Designing a Minibinder for a Finegoldia DUF5067 Protein

A surface that mixes exposed aromatic rings with acidic and polar side chains poses a chemical problem: a binder must cover the rings while accommodating the charges and hydrogen-bonding groups between them. The site considered here, on a DUF5067 domain-containing protein from Finegoldia, is such a surface, and the binder is a 67-residue minibinder. All structures and effects on binding described here are computer predictions, not measurements.

Target sequence: MNKKLALFLLASLMLASCSNKEPKEITAKTDQTESAEISTNSENSGNDKINYFDKENNVVHFRTVNFKINDSKIMKEQYTNENLIKNDYEFENVSADDPVSAQDLVFDQQIEAFQENEKTQIPLDYYQSSDLKNSESGEIKVKKGSKIEGSLYFLLKNNEDYITLKFTGSTGEIGTLKINLK

Starting binder: QYLAKDIRKALERELGPRVAAIINLPQFRGGDPAEILEELREKAAPLPPEERRQAEEVFFRVVRENQ

Structure prediction before any mutation:
Amino acid sequence: MNKKLALFLLASLMLASCSNKEPKEITAKTDQTESAEISTNSENSGNDKINYFDKENNVVHFRTVNFKINDSKIMKEQYTNENLIKNDYEFENVSADDPVSAQDLVFDQQIEAFQENEKTQIPLDYYQSSDLKNSESGEIKVKKGSKIEGSLYFLLKNNEDYITLKFTGSTGEIGTLKINLK
Amino acid sequence: QYLAKDIRKALERELGPRVAAIINLPQFRGGDPAEILEELREKAAPLPPEERRQAEEVFFRVVRENQ
């Protein structure tokens, strides 16, 4: 058990308290699990096109960028034999004047990964290696109006608990994506 | 940005992706350099002594460069 888990769990709970959104159950492959009835943020904010998780298309609309998840699958890290969750994505700089990278979303805690069960939530570490396909694409700065494909990897802490990707925008939590291990 | 990320990349560049994966520092969490060193030493324990020594040299160099 990693000594750092308690600190991240506490921080995650405080961030989640501002939202009553979108636990959504999605298998790694097929898209048909009907979402729980978690709706997007209220229409009364007037920000429906930003800070919004489009569950039907798996596109997270942040303030200036879009992040679309095309596929998620479990694989082994070749040197340690630890399990990774590989998330293939499209990252688009819609309106940021400076070039930005997909990994900036992870650095800014706008994308976080956890393994969860009914009692615990364990933060997962973002993982990158020159030997992992497209793992370093997250470092590439993308100019306004441009899009890049890449893969985000996270190390699993166990082989039992499902994975949650949590998305946070400038207005607070936007939504979550549940990934089952099987 | 994050000290552990810089150390991880230096380990990968200088000692290869295998050593970097075995040490497995959390890349995107801020941290006290002393805590990172403790984790690096713990994770490097299964490595041959030369690789352990080299990994610590990388750590101290990156810390110095980030100060």

At the outset, the binder's first helix faces the target's Phe107, Glu139 and the loop from Tyr127 to Ser130. Its second helix lies against the target's Tyr79, and a loop that follows reaches back to Phe107. Each step makes one or more swaps in the template, the best design so far, and is compared with it. Swapped residues always belong to the binder, and the partners they touch belong to the target.

The first step puts glycine in place of Pro17, isoleucine in place of Asn24 and methionine in place of Arg29. The combination is predicted to be tolerated, and the template stays. The binder shifts, and Ile24, in the loop, settles against Tyr127 and Leu155, which asparagine only grazed. However, Gly17 gives up most of proline's contact with Tyr79 and Asp131, and Met29 loses arginine's contact with Phe8. Gains and losses may cancel.

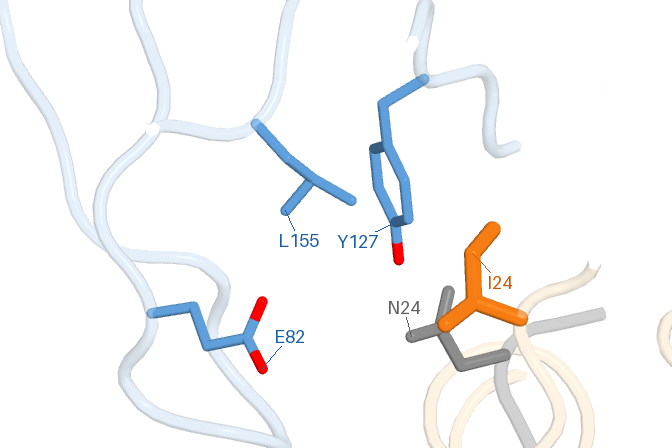
Isoleucine in place of Asn24 near the target's Glu82, Tyr127 and Leu155, with the old side chain gray, the new one orange and target residues blue. Throughout, dashed lines are the polar contacts of just the one model drawn; some don't hold up in repeat predictions, and the text doesn't count them.

With leucine in place of Arg18 and glutamine in place of Ile22, both in the second helix, predicted binding is weaker. Arg18 lay against Tyr79, and Ile22 brushed Thr80. The variant cannot be placed reliably on the target, so there are no new contacts to explain the loss.

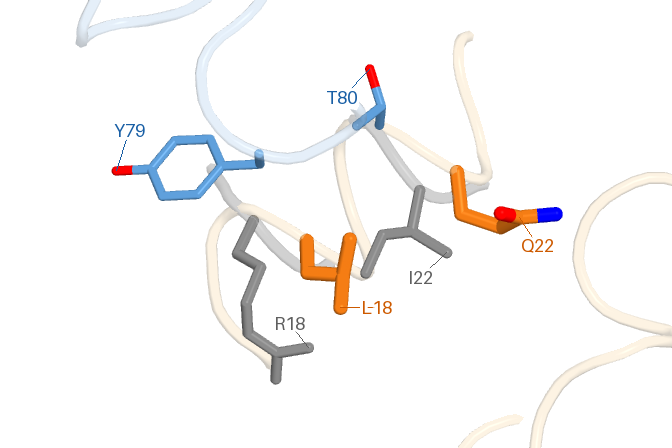
Leucine in place of Arg18 and glutamine in place of Ile22, with the target's Tyr79 and Thr80.

Next come leucine in place of Ala21, tryptophan in place of Phe28 and arginine in place of Glu39. Together they are predicted to be severely damaging, and the binding position is again uncertain. Ala21 touched Tyr79 and Phe28 touched Phe107, while Glu39, in the third helix, had no lasting partner. Larger side chains might crowd the interface, but no single swap can be blamed.

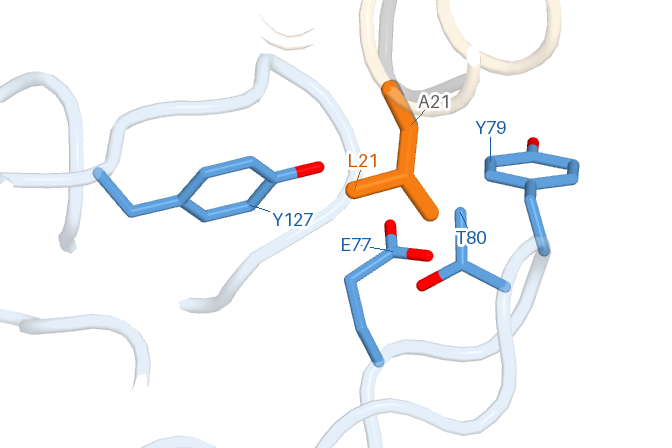
Leucine in place of Ala21, laid onto the template's pose beside the target's Glu77, Tyr79, Thr80 and Tyr127.

Aspartate in place of Glu12, in the first helix, comes out far ahead in the prediction. Glutamate hydrogen-bonded to Ser129 and the Ser130 backbone, but sat near the like charge of Glu136. Aspartate, one methylene shorter, bonds to both the backbone and side chain of Ser130 and, in this model, avoids Glu136. The binder shifts, bringing its Gln27 against Gln128. A shorter reach probably suits this serine loop. The variant becomes the template.

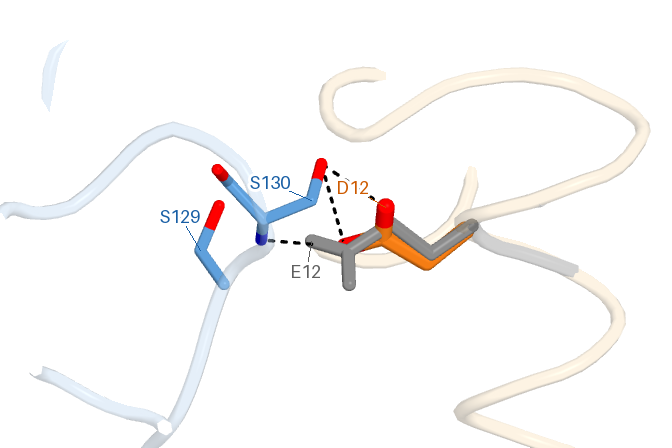
Aspartate in place of Glu12 beside the target's Ser129 and Ser130, with the old binder laid onto the new pose.

Arginine in place of both Gln1 and Phe28 leaves predicted binding about the same. Position 1 loses a faint contact with Leu13. Phe28 lay against Val106, Phe107 and Tyr126, whereas Arg28 only skims Phe107. As the binder moves, its Arg29 forms a salt bridge with Asp108, perhaps offsetting the lost packing. The template is unchanged.

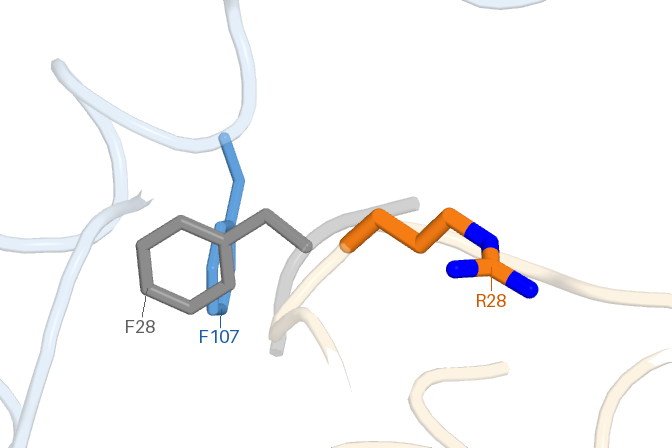
Arginine in place of Phe28 near the target's Phe107, with the old binder laid onto the new pose.

With tyrosine in place of Lys5 and histidine in place of Asn24, the modelled interface improves. In the template, Lys5 of the first helix hardly reaches Gln103 and Glu139. Tyrosine hydrogen-bonds to both and rests against Phe107, a natural use of an aromatic ring tipped with a hydroxyl. His24 makes fuller contact with Tyr127 and Leu155 than asparagine did, although the binder shifts and its Gln27 leaves Gln128. Either swap could account for the gain, and both are carried forward.

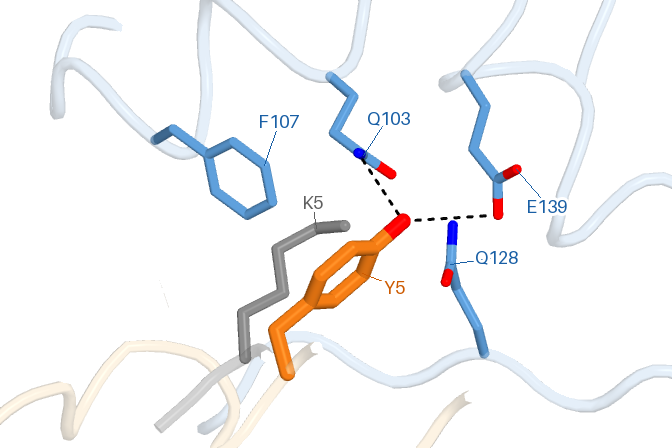
Tyrosine in place of Lys5 among the target's Gln103, Phe107, Gln128 and Glu139.

Lysine in place of Arg29 is predicted to be neutral and is not kept. The binder moves, but neither side chain holds a lasting contact from this loop position, so exchanging one positive residue for another plausibly matters little.

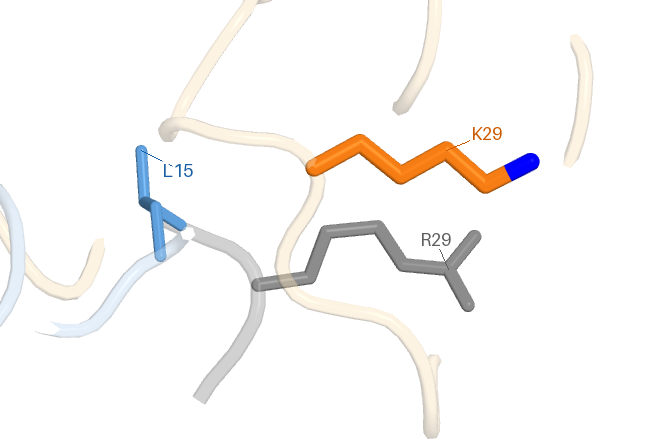
Lysine in place of Arg29 and the target's Leu15, with the old binder laid onto the new pose.

The following step combines tyrosine in place of Lys9, serine in place of Ala21 and glutamine in place of Ile22. This set is expected to hurt. Lys9, in the first helix, formed salt bridges with Glu136 and Glu139. Tyr9 contacts and hydrogen-bonds to Glu139, while the binder's Tyr5 loses its own bond to that residue. Ser21 still touches Tyr79, and Gln22 remains marginal. The binder's Arg13 picks up Glu136 and its Asp12 gains Ser129, apparently without compensating. Removing a positive charge from between the glutamates is a plausible cause, though it is not tested alone.

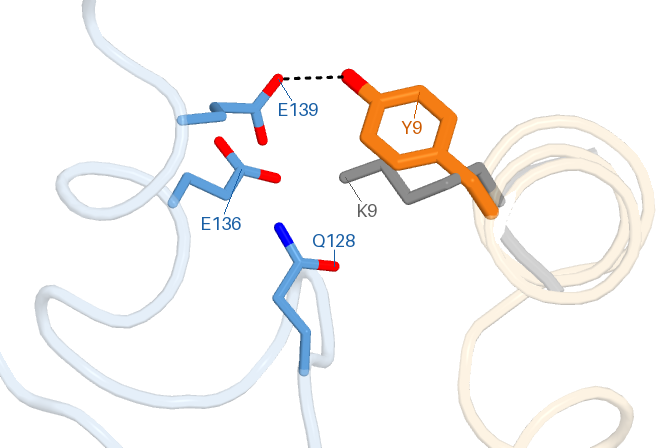
Tyrosine in place of Lys9 beside the target's Gln128, Glu136 and Glu139.

When tyrosine stands in place of Pro17, the modelled interface deteriorates sharply. Both residues touch Tyr79 and Asp131, so the contacts do not explain the result. The binder shifts, and a bulky ring may fit poorly at this end of the second helix, where tiny glycine was tolerated alongside other swaps.

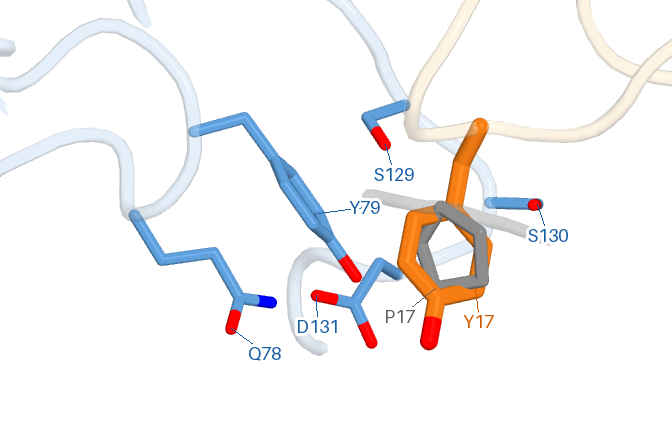
Tyrosine in place of Pro17 among the target's Gln78, Tyr79, Ser129, Ser130 and Asp131.

Glutamate in place of Ala21 falls far behind in the prediction. Alanine rested its methyl group against Tyr79. In a shifted pose, glutamate instead meets Tyr127 and Glu77, bringing like charges together. Repulsion probably contributes. The earlier leucine and serine variants also lost ground, albeit with other swaps present, which suggests that a small nonpolar side chain fits best.

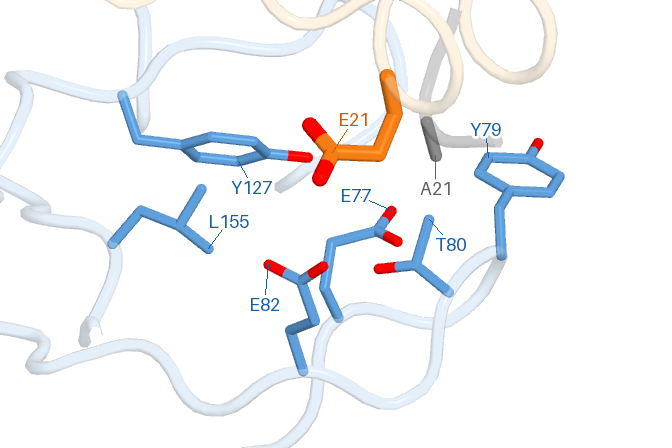
Glutamate in place of Ala21 among the target's Glu77, Tyr79, Thr80, Glu82, Tyr127 and Leu155.

Histidine in place of Asp12, with phenylalanine in place of Arg18, is predicted to be damaging. His12 preserves the hydrogen bonds to Ser130, Phe18 still lies against Tyr79, and the binder's His24 gains Asp125 as the pose moves. These contacts offer no clear reason for the decline.

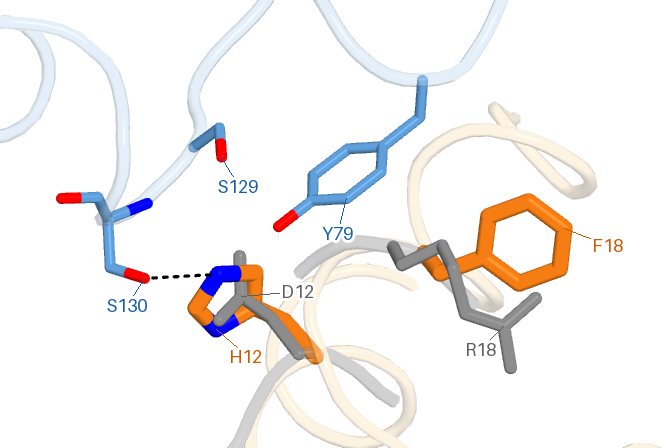
Histidine in place of Asp12 and phenylalanine in place of Arg18, with the target's Tyr79, Ser129 and Ser130.

With glutamate in place of Pro17 and asparagine in place of Ile22, predicted binding is much weaker. The binder shifts, and Glu17 keeps proline's partners while adding hydrogen bonds to Tyr79, Ser130 and the Asp131 backbone. It also sets its negative charge beside that of Asp131. Asn22, like isoleucine, only brushes Thr80. Repulsion or the loss of proline's compact shape may outweigh the added bonds, although Asn22 could contribute.

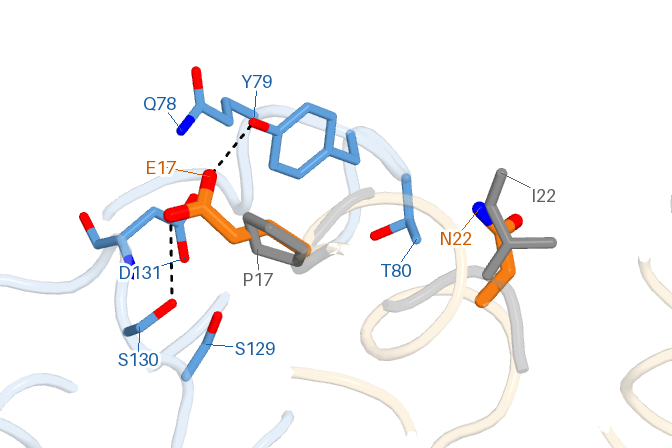
Glutamate in place of Pro17 and asparagine in place of Ile22, with the target's Gln78, Tyr79, Thr80, Ser129, Ser130 and Asp131.

Another step puts serine in place of Tyr5, leucine in place of Asp12 and isoleucine in place of Arg18. These swaps are expected to hurt badly, and no dependable binding position emerges. They remove the tyrosine that spanned Gln103, Phe107 and Glu139, the carboxylate that held Ser130 and the arginine against Tyr79. Any of these losses could matter.

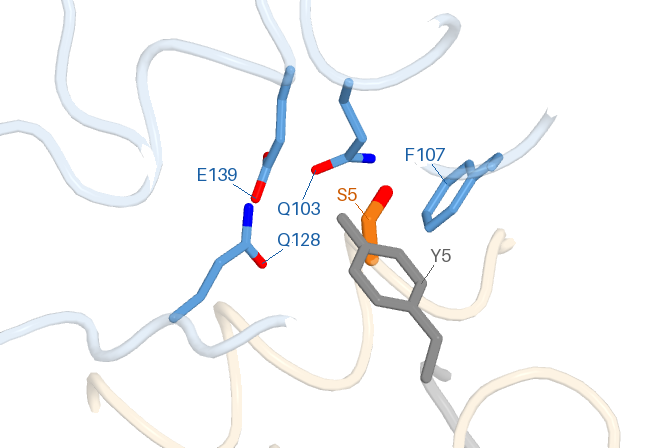
Serine in place of Tyr5, laid onto the template's pose among the target's Gln103, Phe107, Gln128 and Glu139.

Methionine in place of His24 is predicted to be tolerated, without displacing the template. It keeps the contacts with Tyr127 and Leu155 and adds one with Asp125. This patch seems to accept a flexible nonpolar chain as readily as a ring.

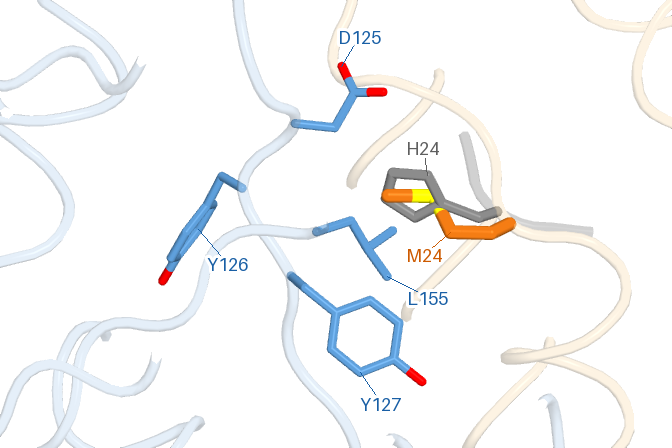
Methionine in place of His24 beside the target's Asp125, Tyr126, Tyr127 and Leu155.

Glycine in place of Arg8, valine in place of Gln27 and tyrosine in place of Phe28 are together predicted to be advantageous. Position 8, in the first helix, loses its hydrogen bond to the Gln128 backbone. In the loop, Tyr28 has no lasting partner, where phenylalanine had come to only graze Val106. Gln27 lay against Tyr126, but Val27 meets Phe107 in a shifted pose. This nonpolar contact may help, and removing arginine may make room for the binder's Tyr5 and Lys9, which now hydrogen-bond to Gln128. The effects cannot be separated, and all three swaps are kept.

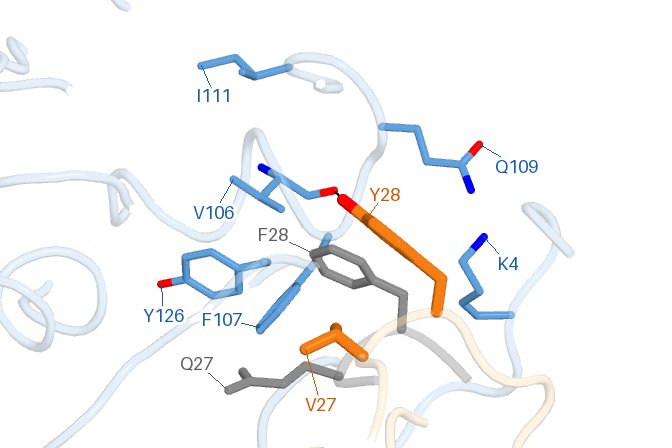
Valine in place of Gln27 and tyrosine in place of Phe28 near the target's Lys4, Val106, Phe107, Gln109, Ile111 and Tyr126, with the old binder laid onto the new pose.

This template is the best design of the series. It carries Tyr5, Gly8, Asp12, His24, Val27 and Tyr28, has a confidently modelled interface, and comes out far ahead of the starting binder in the prediction.

Final binder: QYLAYDIGKALDRELGPRVAAIIHLPVYRGGDPAEILEELREKAAPLPPEERRQAEEVFFRVVRENQ

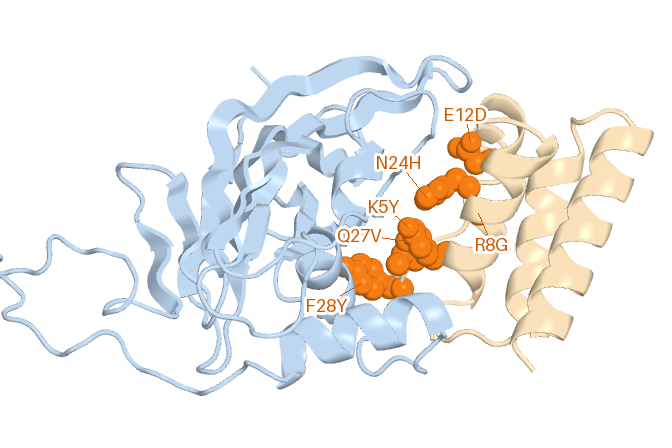
The final complex, with the target pale blue, the binder pale orange and side chains that differ from the start shown as orange spheres.

The predictions favor a binder that covers the target's aromatic rings while matching the polar groups around them. On the first helix, they favor tyrosine at position 5 to reach Phe107, Gln103 and Gln128, and a positive residue at 9 for Glu136 and Glu139. At 12 they favor a short aspartate for Ser130, the clearest single gain, even though it lies near Glu136 again in the final model. Against the target's Tyr79, they favor retaining the binder's compact Pro17 and small Ala21 and, less certainly, Arg18. Position 24 accepts histidine or methionine against Tyr127 and Leu155, while the binder's Tyr2 and Val27 add cover for Phe107. Positions 28 and 29 appear more forgiving. The swaps to avoid, by these predictions, are those that add bulk at 17 or 21 or place a negative charge beside the target's Glu77 or Asp131.